User: The target is a DUF1806 family protein from Paenibacillus: MKPLQKIDKKAVGLALETYQGQKAYIHAEVIPGGFLRNISVQIIQTYIAGDGPYRIALRTENEGWIRMENLTDYEIDEQGRLLIAGHDDQGRIMTAFELSLKPFLFGEEV

The starting binder is this nanobody: DVQLVESGGGLVQAGGSLRLSCAASGFTFSSYNMYWGRQAPGKGREWVSGIDDDGEETAYASSVKGRFTISRDNAKNTLYLQMNNLKPEDTALYYCVKSQLKNIQVIKLILQSAYWGQGTQVTVSS

Where do they meet?

Advisor: Mostly on the target's strands, around H27, E29, L83, A96 and E98, where the binder's CDR3 lies. CDR3 also reaches both ends of the target chain, while CDR1 and CDR2 meet target F106. Numbering is sequential along each chain, not an antibody scheme. Every structure and binding effect here is computed, not measured.

User: Take the starting binder as the template. Is the Q105->G + V106->R design a stronger or weaker binder?

Advisor: Far weaker, by prediction. In the template, Q105 lies against target H27 and F106, and V106 against target L83, E98 and F104. The design has no reliable pose, but glycine may loosen the loop, and arginine puts charge on a largely hydrophobic patch.

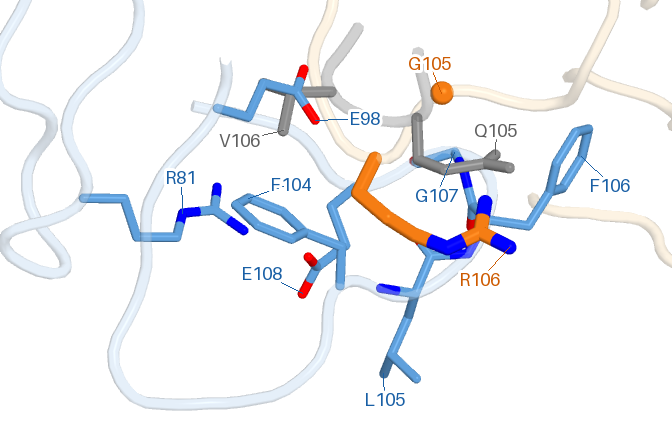
Q105->G + V106->R on the template's pose near target R81, E98 and F104, with old side chains gray, new ones orange and target residues blue. Here and below, any dashes link polar atoms that lie close in one sampled model; only those that persist from model to model count as bonds in the text.

User: I51->K + D52->G + I104->F: keep or toss, binding-wise?

Advisor: Either; predicted binding is about the same, so the template stays. The two CDR2 positions let go of target F106, and binder 104 trades target H27, A28, E29, A96 and E98 for a graze of R37. New contacts, including a hydrogen bond from binder N103 to target H27, may compensate.

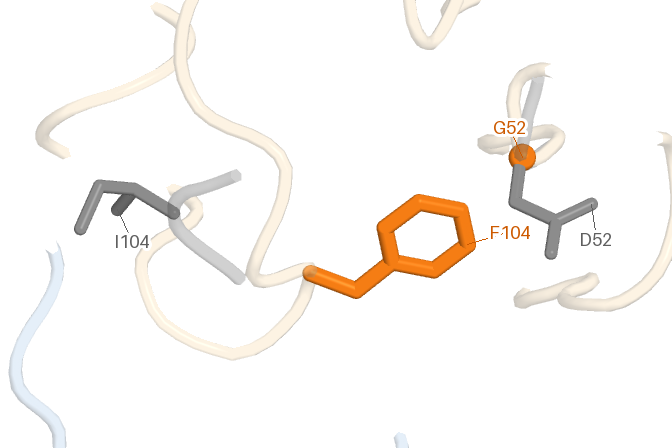
I104->F + D52->G, with the old binder laid onto the new pose.

User: Would L101->Y + I104->L + L111->G be a step backward?

Advisor: Yes, modelled binding worsens. Template L101 and I104 both rest on target E29 and A96, and L111 touches target M1. Reshaping the first two and removing the third side chain could spoil that fit, though no dependable pose shows how.

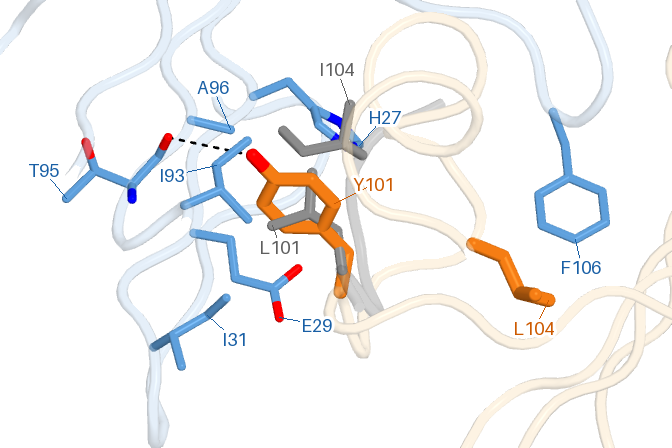
L101->Y + I104->L beside target H27, E29, I93 and A96.

User: Should I expect L101->W + N103->L + L111->R to boost binding?

Advisor: No, expect a decline. Template N103 hydrogen-bonds to target R37 and the backbone of L36, which a leucine side chain cannot do, and tryptophan may crowd target I93 and A96. The new pose is uncertain, so both are guesses.

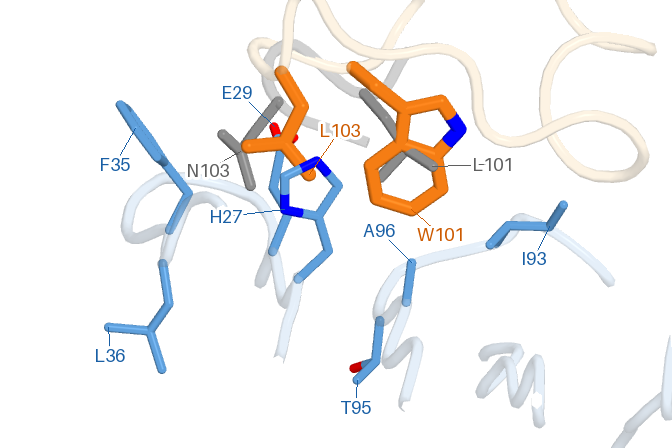
N103->L + L101->W near target F35, L36, I93 and A96.

User: Does L101->Y + V106->E give better affinity than the template has?

Advisor: No, poorer predicted affinity, and no trustworthy pose. Glutamate would put a negative charge beside target E98, where valine offers a nonpolar surface. The larger tyrosine may share the blame.

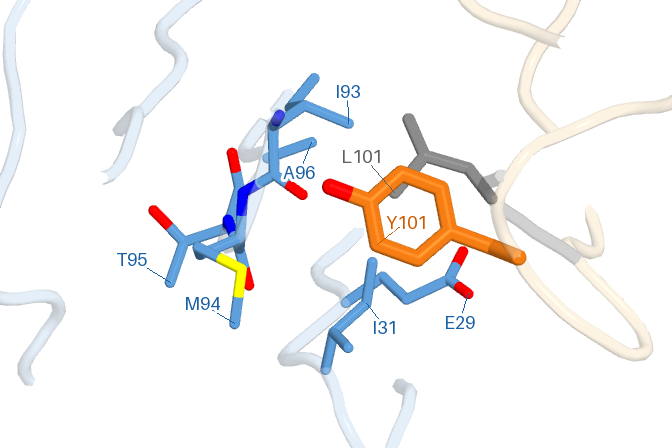
L101->Y on the template's pose, near target E29, I93 and A96.

User: Is the G50->F + L101->F design stronger or weaker than the template?

Advisor: Weaker, as modelled. Binder G50 only brushes target F106, while L101 fits against target E29, I93 and A96. Either spot may lack room for a ring, but the pose is too uncertain to tell.

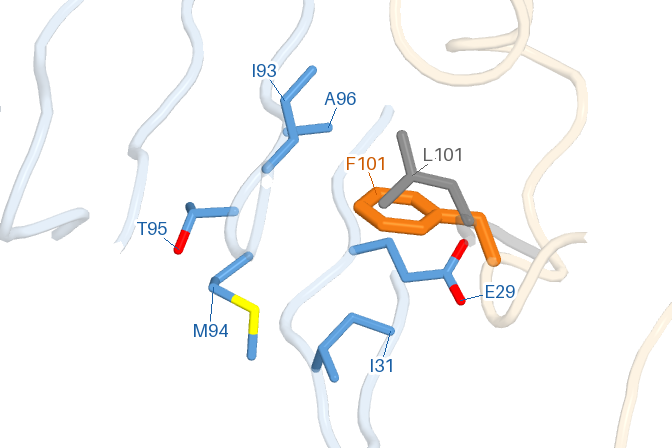
L101->F among target E29, I31, I93 and A96.

User: N33->S + T58->A + K108->D: keep or toss?

Advisor: Either; computed binding hardly moves, and the template stays. Binder 33 and 58 leave target F106, and 108 loses its salt bridge to target E75 and its hold on the N-terminus. The pose shifts, and new hydrogen bonds from binder K102 and N103 to target P32 and E29 may offset those losses.

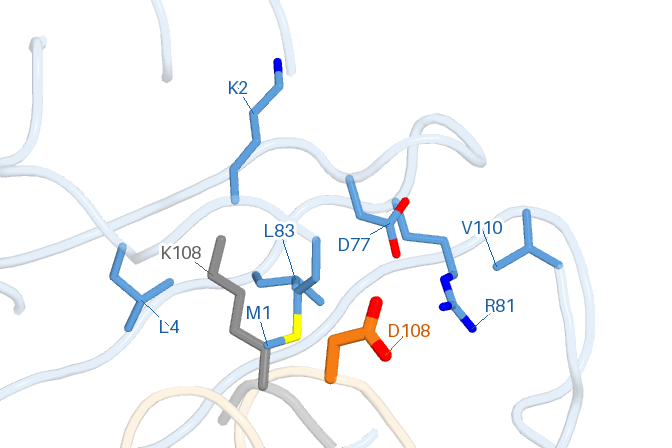
K108->D near target M1, K2, L4 and R81.

User: Would I51->F + V106->K + K108->N be a step backward?

Advisor: Yes, predicted binding worsens. No firm pose emerges, but lysine would bring charge to target L83, and asparagine cannot keep the salt bridge to target E75. The previous design tolerates losing that bridge, which casts more suspicion on V106->K.

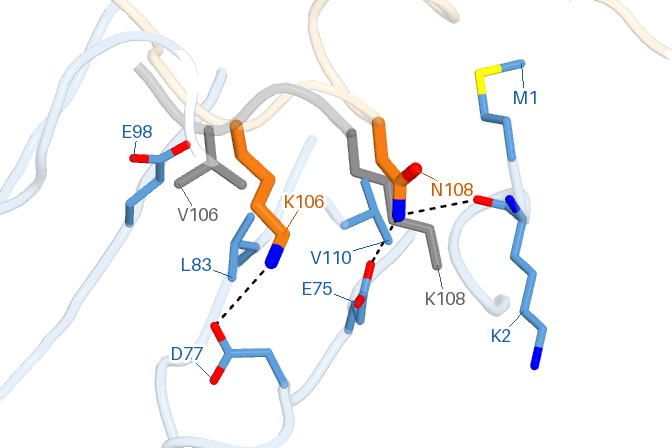
V106->K + K108->N near target E75, L83 and E98.

User: Should I expect E57->W + L101->I to boost binding?

Advisor: No, expect a decline. Template E57 rests on target F106, and L101 on target E29, I93 and A96; their replacements cannot be placed reliably. Every design replacing L101 has fared worse, suggesting that leucine's shape matters, though it never changes alone.

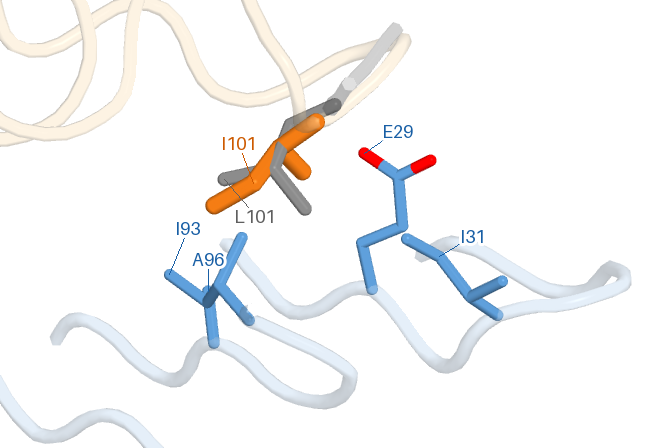
L101->I beside target E29, I31, I93 and A96.

User: Does Q100->D + Q105->F + S113->G give better affinity than the template has?

Advisor: Yes, better predicted affinity, and this becomes the template. Binder F105 keeps glutamine's backbone hydrogen bonds to target G107 and E108, adds one to E98, and spreads onto target R37, F104 and L105. Binder 100 and 113 both ease off target I93. The ring's broader packing plausibly drives the gain, although it is not isolated.

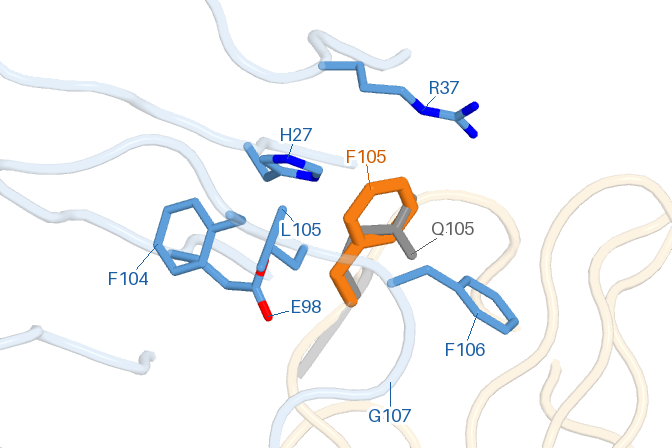
Q105->F among target H27, R37, E98 and F104.

User: Is the I104->P + I107->L design stronger or weaker than that template?

Advisor: Stronger, by prediction, so both substitutions carry forward. Binder 104 moves from target A96 and E98 to target R37 and F106, while binder F105 gains target A28, E29 and A96. Proline may bend the loop so that the ring settles onto the strands. Binder L107 keeps the backbone pairing with target E108 and adds contact with E109.

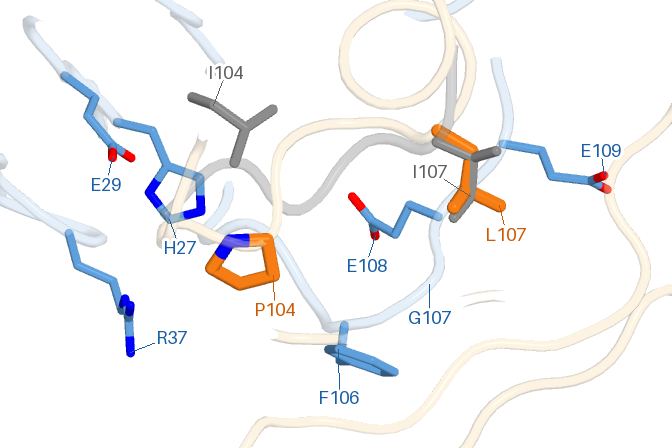
I104->P + I107->L near target R37, F106, E108 and E109.

User: T58->W + Y115->R: keep or toss?

Advisor: Toss; modelled binding worsens sharply. Binder 58 only grazes target F106 either way. Binder Y115 lies against target R92, whereas arginine finds no steady partner, perhaps through charge repulsion. Binder K102 and N103 also lose hydrogen bonds to target R37.

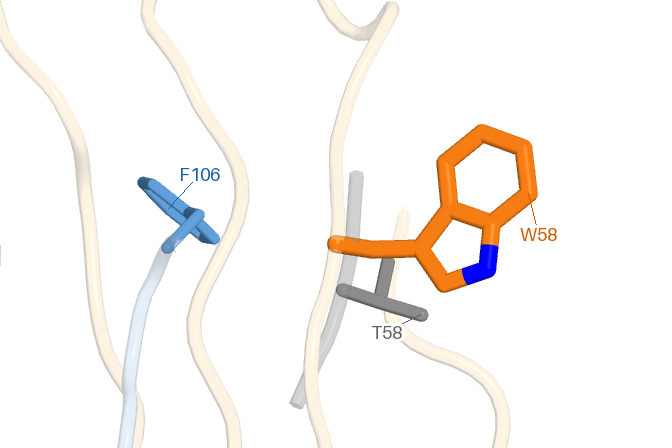
T58->W beside target F106.

User: Would V106->N + Q112->N be a step backward?

Advisor: Yes, a large one in predicted binding. Binder N106 hydrogen-bonds to target E98 but gives up valine's packing, including on target L83 and F104. The shorter N112 loses target P3, L4 and H87. One polar bond seems a poor trade for so much contact.

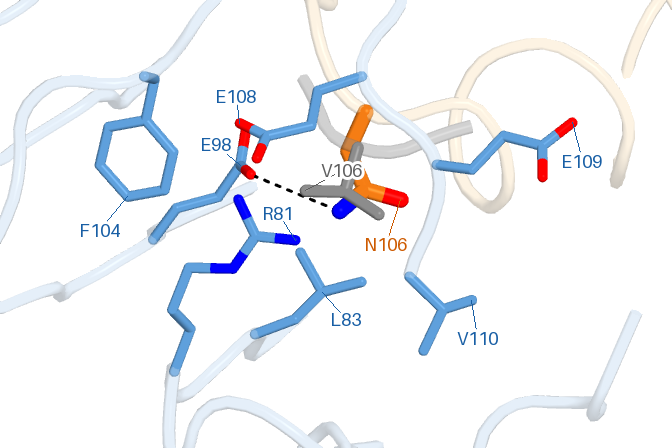
V106->N near target L83, E98 and F104.

User: Should I expect N33->I + F105->V + L109->S to boost binding?

Advisor: No, expect a steep decline. The pose shifts, and binder V105 keeps only target H27 of the ring's strand contacts. Binder S109 hydrogen-bonds to target E98 but no longer covers L83, A85 and A96. Binder 33 still touches target F106, so shrinking the two CDR3 side chains is the likelier cause.

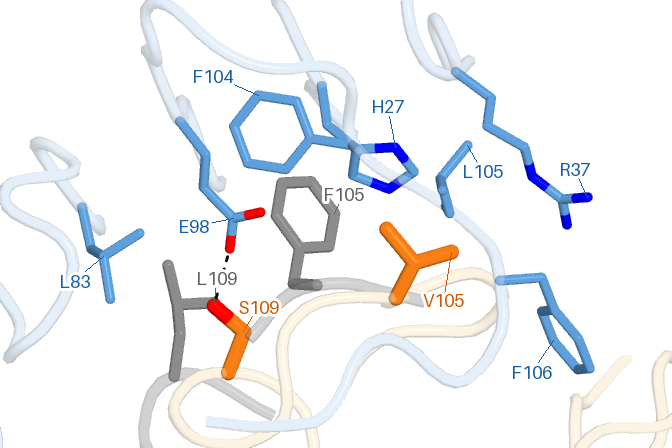
F105->V + L109->S near target H27, L83 and E98.

User: Does D52->G + L109->E give better affinity than the template has?

Advisor: No, far poorer computed affinity. Binder E109 abandons target L83, A85 and A96 and sits close to the like-charged E98, while G52 loosens contact with target F106. An earlier design tolerates D52->G, which points toward the glutamate.

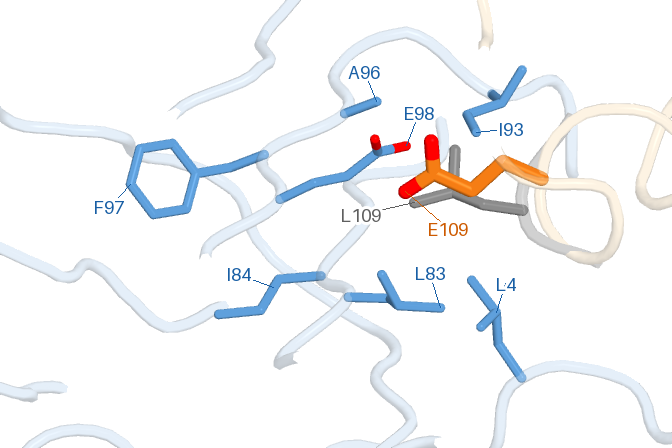
L109->E near target L83, A96 and E98.

User: Is the N103->I + V106->F + G113->Y design a stronger or weaker binder?

Advisor: Stronger, as modelled, and it becomes the template. Binder F106 keeps the hydrophobic contact with target L83 and F104 and reaches R81. Where glycine only skims the surface, Y113 covers target A85, H87 and I93 and hydrogen-bonds to D73. Binder I103 sheds asparagine's side-chain hydrogen bonds but retains its packing. The rings may fill spare room, though no single substitution can be credited.

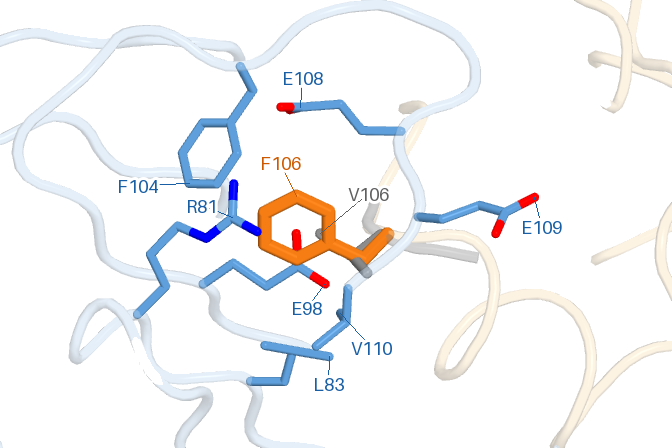
V106->F among target R81, L83, E98 and F104.

User: G50->S + I103->V: keep or toss?

Advisor: Keep; predicted binding improves, and both join the template. Binder S50 now rests against target F106. The smaller V103 swaps packing on target R37 for E29, retaining H27, F35 and its backbone hydrogen bond to E29. Either small adjustment could make the fit snugger.

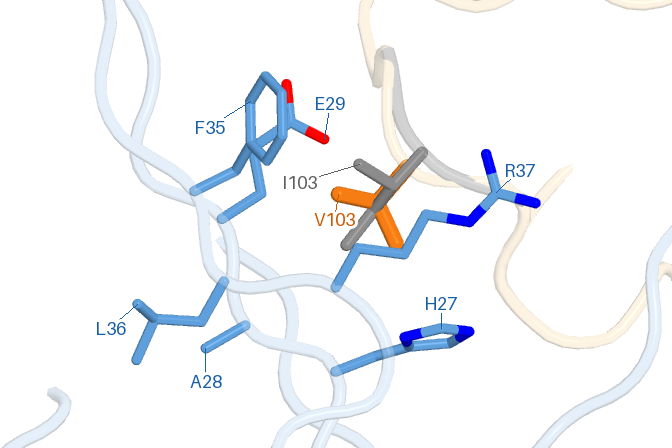
I103->V near target H27, E29, F35 and R37.

User: Would F106->K + Q112->W be a step backward for this binder?

Advisor: Yes, computed binding worsens greatly. Binder K106 forms a salt bridge with target D77, but approaches the positive R81 and loses target F104. Binder W112 loses glutamine's hydrogen bond to the backbone of target L4. Binder L107 also unpairs from target E108, suggesting wider disruption.

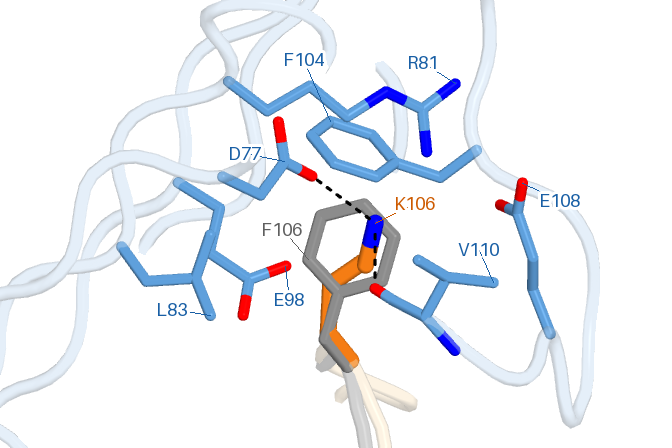
F106->K near target D77, R81 and L83.

User: Should I expect F105->L + K108->R + Y115->R to boost binding?

Advisor: No, expect a large decline. Binder L105 retains only target H27, R108 lacks the salt bridge to target E75, and R115 leaves target R92. Both earlier designs removing F105 or Y115 also fall sharply, so the lost rings are the main suspects.

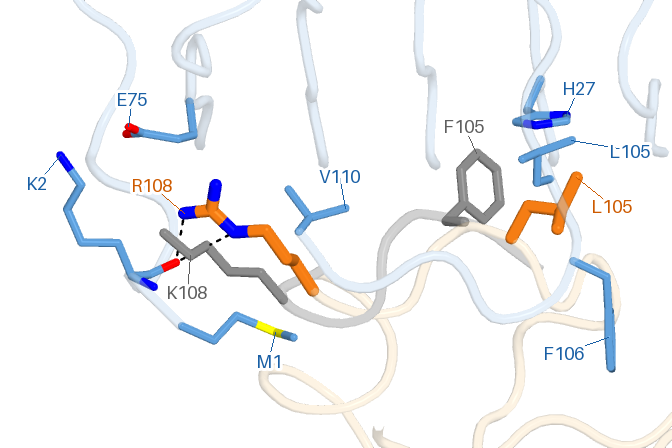
K108->R + F105->L near target M1, H27 and E75.

User: Which design is best overall?

Advisor: The template reached with G50->S + I103->V, predicted to bind far better than the start, with a confidently modelled interface. In all it carries G50->S + Q100->D + N103->V + I104->P + Q105->F + V106->F + I107->L + S113->Y.

Its sequence is: DVQLVESGGGLVQAGGSLRLSCAASGFTFSSYNMYWGRQAPGKGREWVSSIDDDGEETAYASSVKGRFTISRDNAKNTLYLQMNNLKPEDTALYYCVKSDLKVPFFLKLILQYAYWGQGTQVTVSS

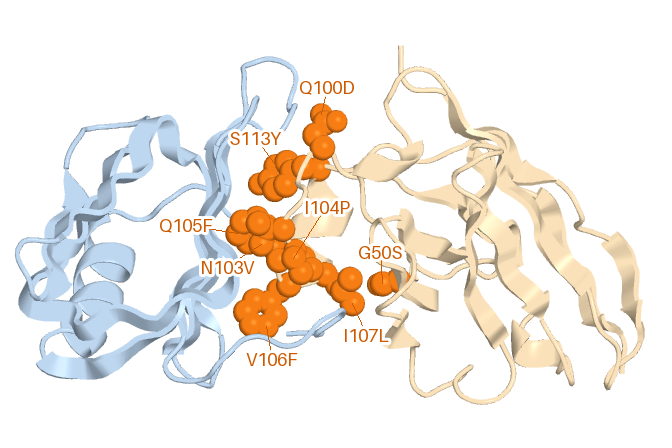
The final complex, target pale blue and binder pale orange, with side chains that differ from the start as orange spheres.

User: What does this target want from a binder?

Advisor: The predictions favor a CDR3 that covers the target's strands with nonpolar and aromatic side chains. That means phenylalanine at binder 105 over target H27 to E29 and A96 to E98, phenylalanine at 106 against target L83 and F104, and leucines at 101 and 109 beside target A96. Tyrosines at binder 113 and 115 combine packing with hydrogen bonds to target D73 and R92.

Around that core, they favor a compact valine at binder 103, proline at 104, leucine at 107 with its backbone paired to target E108, glutamine at 112 reaching target L4, and a small serine at 50 against target F106. Binder D52 and the K108 salt bridge appear more negotiable.

They disfavor charged or polar residues at binder 106 and 109, even ones that gain a bond, along with smaller side chains at 105, arginine at 115, and replacing L101 or Q112. Because the substitutions come in groups, each single-position preference remains an inference.